Swapping residues in a nanobody against a DUF952 domain-containing protein

The target was a DUF952 domain-containing protein from an Armatimonadota bacterium.

Target sequence: MESLYHITTGRDWEAAVASDTPYTLSTLGKTLDEVGFIHCSFAGQVARIANHFYRDQTGLVLLTIDPARLQSPVKVESVAGTDEQFPHLYGPLHPEAVVSCQEFAPGPDGVFTFGVRSES

Starting nanobody (both chains numbered sequentially): QVKLQESGGGLVQPGESLTLSCAVSVRLNISSAMGWYRQAPGKQREMVASINMFDDAKYLDSVKGRFTVSRDNTKNTVKLQMNSLKPEDTAIYYCNAVERLRDGDVEYWGQGTQVTVSS

Predicted structure:
């Protein structure tokens, strides 16, 4: 399985790292307990998710997740009204599965991009 | 608790337009869809329009081309623009939302708003 990605705030990610506890949020302030899974994206889905849902958010980071290091199952599934499938992590995200945490912000036009020019 | 609140219904003449709006009390998770259903007296409730997480819309055939659904994910609202209204559009219109949770899809319903198109 290719790398997974998760958009969150630097504050929320740092809180999990600092407390040495698994990350248990999902998206936009929802928790794993409320939703039942952590919403993740494949590389090609990141920008579209950011532009649809995160345009009003600041202080974001993009987590790159190695699925081979995950301790909970990933289900690739579609949700209401779409055939597009997303990887959902059904359990906590442990920090050892996160291989990169990078600042994630829109460009000057307010549009997020990801992977458009990065090829190496 | 998630609550849906419709507004914008009323009495109009045939050929006129209305915009329905639905506000959601708490942000839904991103694995969600919203839409509009309607129920005329003596009939079963039917889906009028739905819109998924990426703003892809589906419509009842009889309203296609006249109605437009849109969703503002930053304001937790869904709207239904109803143009060229006909007497057969007279119904209570209900806002609906569905989100994916651990145990499957969960549906939420508003209390409804009356739309009456006079002859």

Nothing was measured: all structures and effects on binding were computed.

1. The first design put proline in place of Met53, arginine in place of Val98 and glycine in place of Leu101. The old residues had touched the target's Phe53 and Phe86, Ala80, and Val35, respectively. The trio came out ahead in the prediction and became the working design. Pro53 kept the Phe53 contact, Arg98 hydrogen-bonded to Ala80's backbone, and Gly101 only grazed the target. The binder's Ser31 also gained a hydrogen bond. No single swap could be credited.

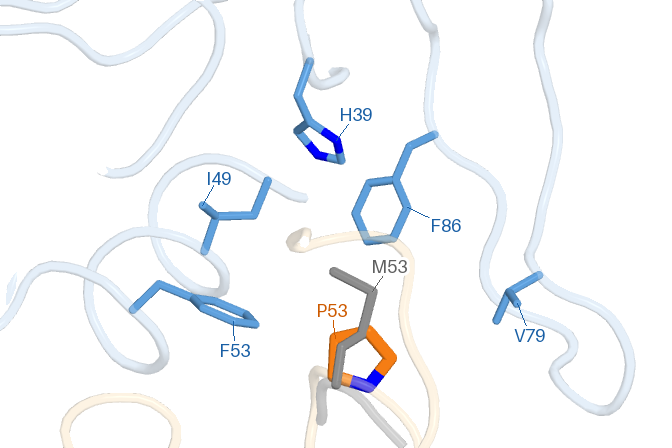
Proline in place of Met53 near the target's Phe53 and Phe86, with old side chain gray, new orange and target blue. Only one of the repeated predictions is pictured each time, with dashes for its possible hydrogen bonds; the discussion ignores those that don't recur across predictions.

2. Threonine was tried in place of Ser31, which had hydrogen-bonded to the target's His88. Weaker binding was predicted. Thr31 met the target's Phe37, Val79 and Ala80 backbone but lost His88; its extra methyl group may have forced the hydroxyl out of position.

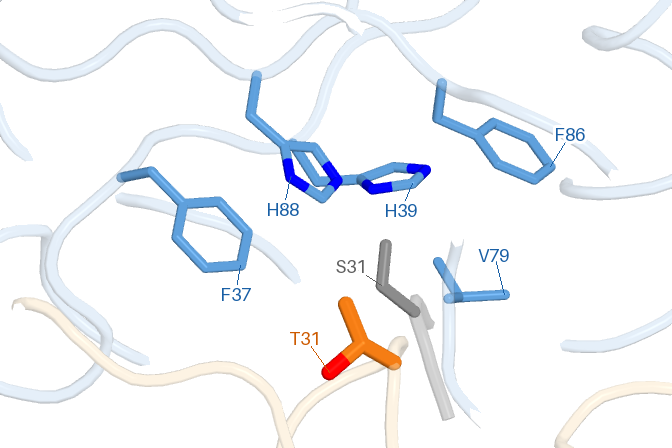
Threonine in place of Ser31, with the target's Phe37, Val79 and His88.

3. Next came valine in place of Ser31, the partner of the target's His88. This design fell far behind in the prediction. Val31 rested against the target's Val79 but, branched like threonine and lacking a hydroxyl, probably suited this polar spot even less.

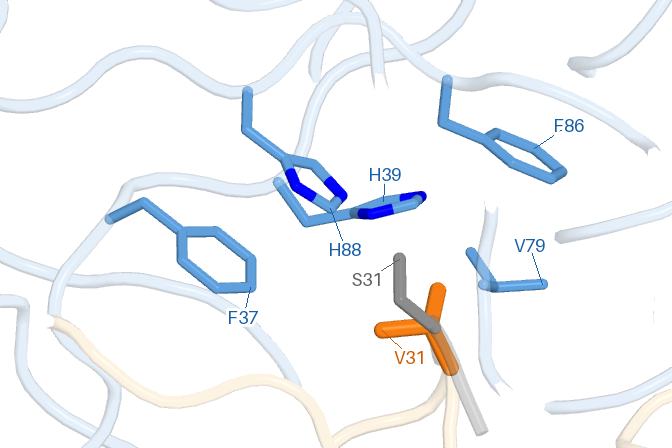
Valine in place of Ser31, with the target's Val79 and His88.

4. This design had tyrosine in place of Pro53 and leucine in place of both Gly101 and Arg102. Pro53 had touched the target's Phe53, Gly101 had made little contact, and Arg102 had hydrogen-bonded to the backbone at Asp33 and Val35. It was predicted to bind far more weakly. No reliable binding arrangement emerged, leaving the cause unclear.

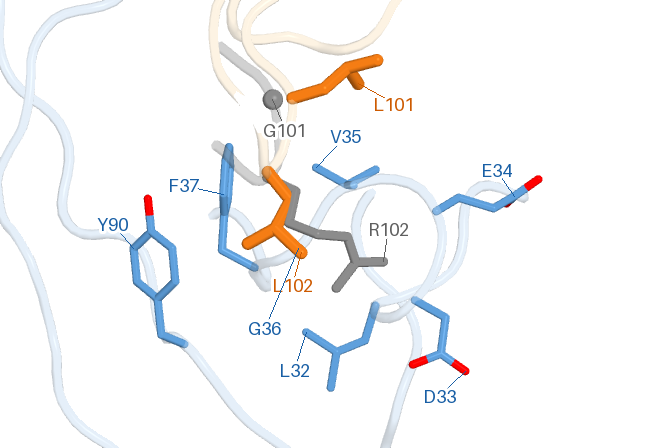
Leucine in place of Gly101 and Arg102, near the target's Asp33, Val35 and Gly36.

5. Leucine went in place of Phe54, which had lain against the target's Arg48, Ile49, His52, Glu84 and Phe86. Predicted to bind more tightly, this became the working design. Leu54 kept those neighbors except His52, which the binder's Asp55 now touched. A smaller hydrophobic side chain perhaps fitted more comfortably.

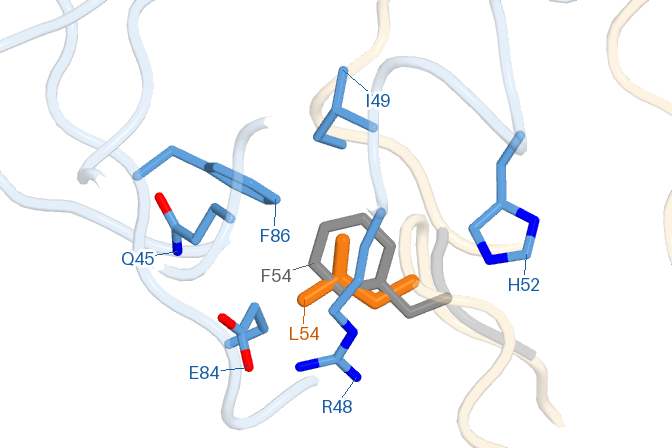
Leucine in place of Phe54, among the target's Arg48, Ile49, His52 and Phe86.

6. Tryptophan in place of Arg27, glutamine in place of Asn29 and tyrosine in place of Asp56 came together. Arg27 had touched the target's Leu28 and Lys30, Asn29 had hydrogen-bonded to Lys30 beside Val35, and Asp56 had paired with Arg48. The prediction put the design far behind. Trp27 preserved arginine's contacts, but Gln29 shifted to the target's Phe37, and Tyr56 traded the salt bridge for a hydrogen bond. Either polar loss could have mattered.

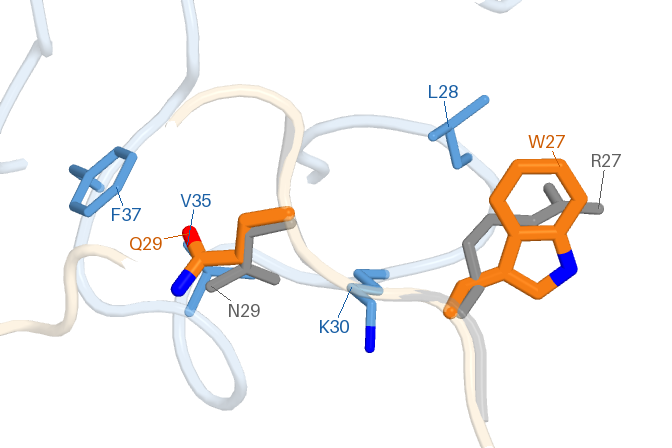
Tryptophan in place of Arg27 and glutamine in place of Asn29, near the target's Leu28, Lys30 and Phe37.

7. Glutamate was placed at Asp55, in place of a side chain resting on the target's His52. Predicted binding was about the same, so the swap was not kept. Glu55 added a hydrogen bond to His52, perhaps offset by the cost of ordering a longer side chain.

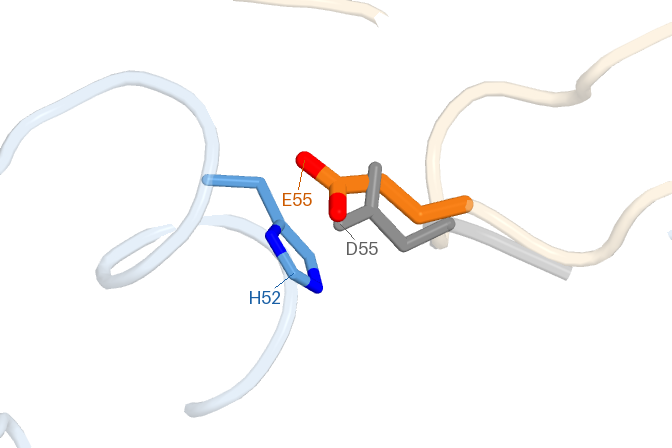
Glutamate in place of Asp55, beside the target's His52.

8. Arginine in place of Asn29, glycine in place of Ser31 and valine in place of Pro53 were combined. The old residues had engaged the target's Lys30 and Val35, His39 and His88, and Phe53 and Phe86, respectively. Much weaker binding was predicted. The model found no dependable placement; glycine could not supply serine's side-chain hydrogen bonds, but any of the swaps might have been responsible.

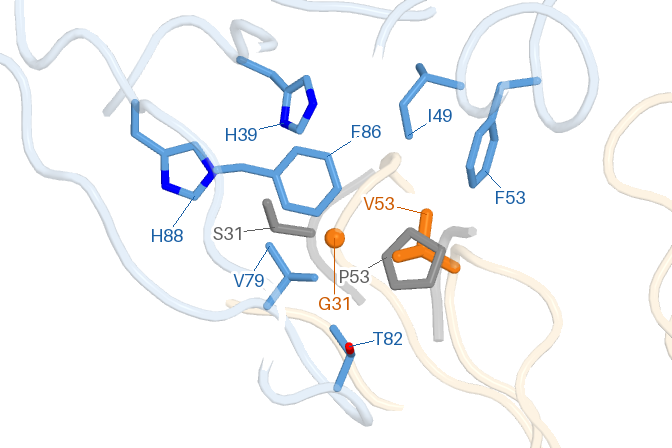
Valine in place of Pro53 and glycine in place of Ser31, near the target's His39, Phe53 and His88.

9. This design carried glutamate in place of Leu28, valine in place of Leu54 and serine in place of Asp105. Leu28 had brushed the target's Lys30, Leu54 had nestled against Ile49 and Phe86, and Asp105 had hydrogen-bonded to Ala80's backbone. It came out far behind in the prediction. With the complex too uncertain to read, no particular swap could be blamed.

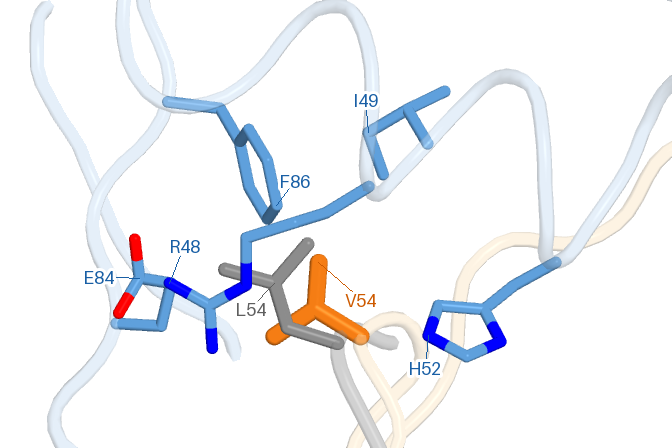
Valine in place of Leu54, overlaid on the earlier design's pose, with the target's Ile49 and Phe86.

10. Glycine was introduced in place of Asn52, which had leaned on the target's Thr82. The design came out ahead in the prediction and became the working design. Gly52 made little contact, but the binder's Lys58 hydrogen-bonded to the target's Gly81 backbone, and its Glu99 paired with Lys30. The binder's Asp56 lost both its salt bridge to Arg48 and its unfavorable closeness to Glu84. Removing the side chain may have let the loop settle better.

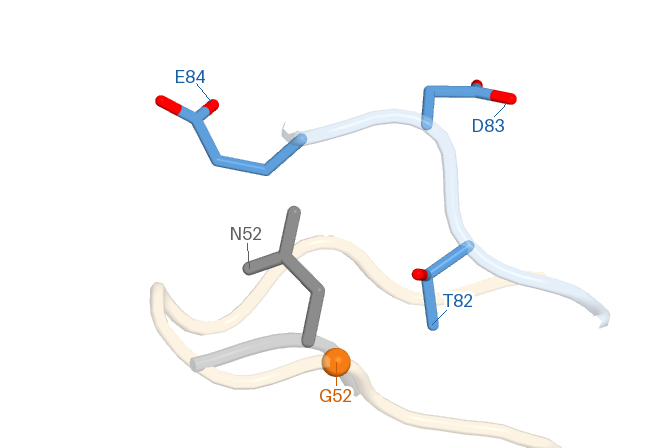
Glycine in place of Asn52, near the target's Thr82.

11. Arginine in place of Asn29 accompanied tyrosine in place of Ser32 and isoleucine in place of Asp105. Asn29 had hydrogen-bonded to the target's Lys30, Ser32 had skimmed Val79, and Asp105 had bonded to Ala80's backbone. Predicted binding was far weaker. Arg29 reached the target's Leu28 backbone but brought positive charge near Lys30, Tyr32 added little contact, and Ile105 lost aspartate's hydrogen bond. Charge repulsion was one possible contributor.

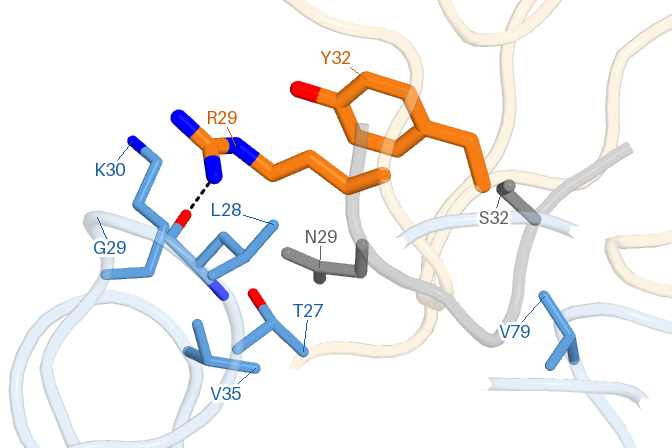
Arginine in place of Asn29 and tyrosine in place of Ser32, with the target's Leu28, Lys30 and Val79.

12. The next design had only aspartate in place of Ser32, a residue just within reach of the target's Val79. The prediction left it far behind. Asp32 made similarly little contact, yet the binder's Arg27 and Asn29 lost their hydrogen bonds to the target's Lys30, suggesting a disturbed CDR1 loop.

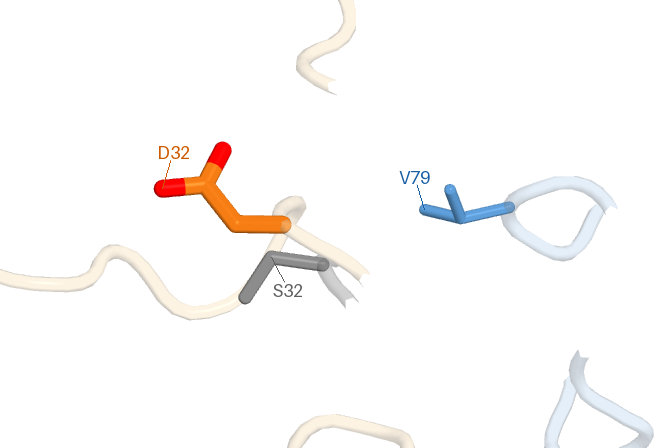
Aspartate in place of Ser32, near the target's Val79.

13. Phenylalanine followed in place of Ser32, again at the fringe of the target's Val79. It was predicted to bind much more weakly. The ring found no new partner, and the same Lys30 bonds vanished. Since charged and aromatic replacements acted alike, the loop probably depended on serine's small size.

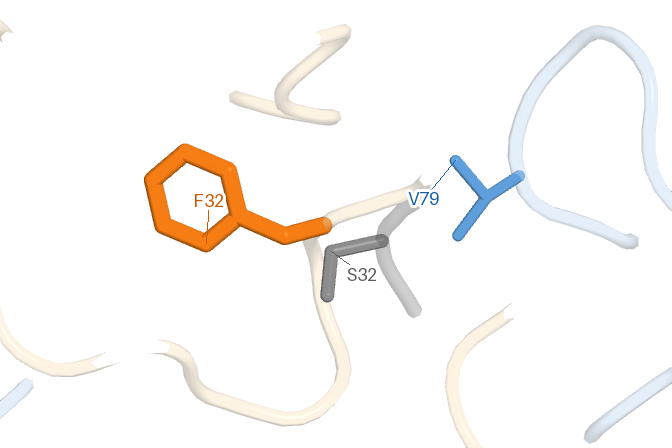
Phenylalanine in place of Ser32, near the target's Val79.

14. Methionine returned in place of Pro53, which had touched the target's Phe53 and Phe86. This came out behind in the prediction. Met53 kept both and added Thr82, but the binder's Asn29 and Ser31 lost their hydrogen bonds to Lys30 and His88. Proline's compact, rigid ring may have helped position the neighboring loop.

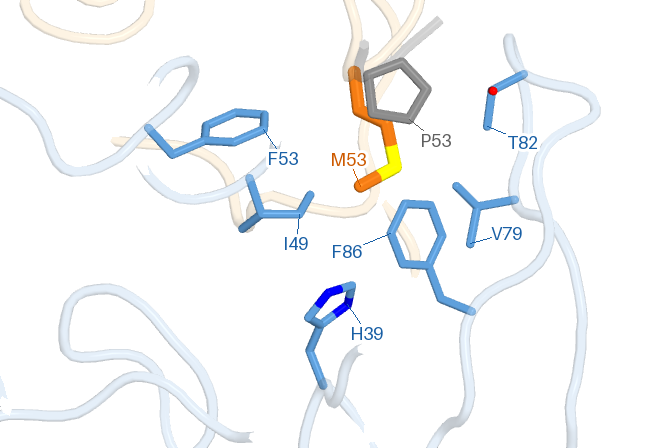
Methionine in place of Pro53, with the target's Phe53, Thr82 and Phe86.

15. This design combined threonine in place of Leu28, asparagine in place of Ser32 and lysine in place of Arg100. The first two positions had made only glancing contacts, while Arg100 had paired with the target's Glu77 beside Phe37 and His88. Binding was predicted to weaken. Thr28 and Asn32 stayed peripheral, and Lys100 bonded to the target's Ser78 backbone but lost the salt bridge. That loss, or the disappearance of the Asn29 and Glu99 links to the target's Lys30, could have contributed.

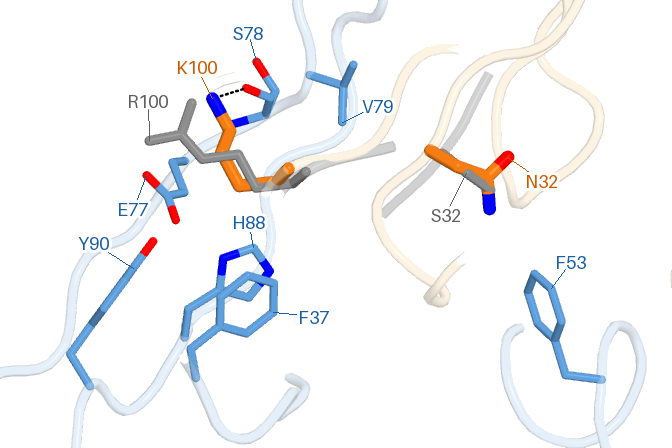
Lysine in place of Arg100 and asparagine in place of Ser32, with the target's Phe37, Glu77 and Val79.

16. Serine was tested in place of Ala33, which had lightly touched the target's Val79 and Thr82. The prediction showed essentially no change, and the working design stood. Ser33 hydrogen-bonded to the target's Ala80 backbone while the binder's Lys58 lost its bond to Gly81, possibly an even trade.

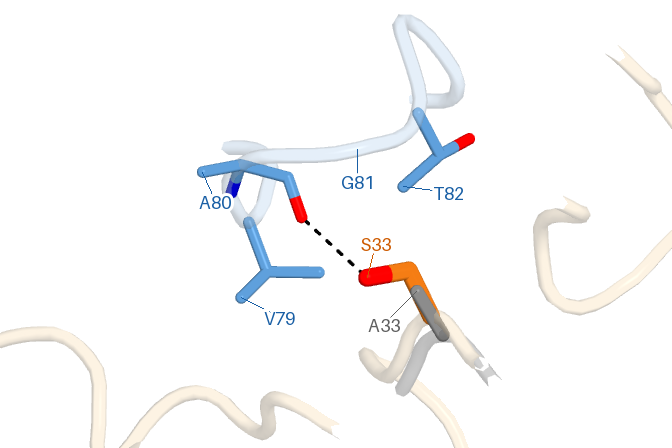
Serine in place of Ala33, beside the target's Ala80, Gly81 and Thr82.

The best overall was design 10, carrying Gly52, Pro53, Leu54, Arg98 and Gly101. It had a confidently modelled interface and was predicted to bind far more tightly than the starting nanobody.

Final sequence: QVKLQESGGGLVQPGESLTLSCAVSVRLNISSAMGWYRQAPGKQREMVASIGPLDDAKYLDSVKGRFTVSRDNTKNTVKLQMNSLKPEDTAIYYCNARERGRDGDVEYWGQGTQVTVSS

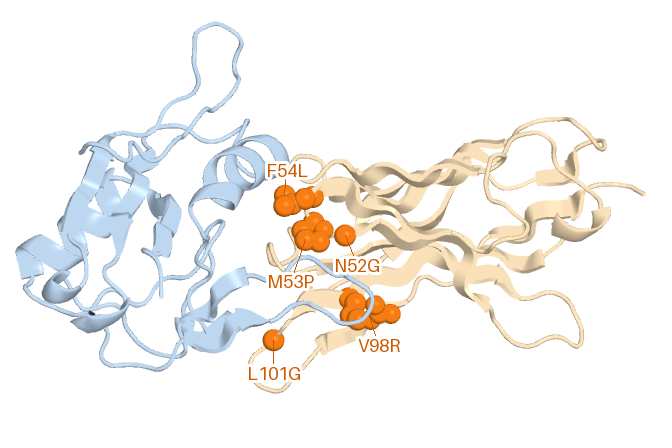
The final complex, target pale blue and binder pale orange, with side chains that differ from the start as orange spheres.

Against the target's hydrophobic patch of Ile49, Phe53 and Phe86, the predictions favored modest nonpolar side chains: the binder's Pro53 and Leu54, alongside the untested Ile30. Glycine was preferred at binder position 52, as were serine at 31, for the target's His39 and His88, and serine at 32, apparently for loop shape.

The favored design also joined Asn29 and Glu99 to the target's Lys30, Arg100 to Glu77, Lys58 to Asp83, and Arg98, Arg102 and Asp105 to exposed target backbone, though none of these was tested alone. The predictions argued against branched residues at binder position 31, larger ones at 32 and, less certainly, positive charge at 29. Extra contacts did not help when existing hydrogen bonds were lost in exchange.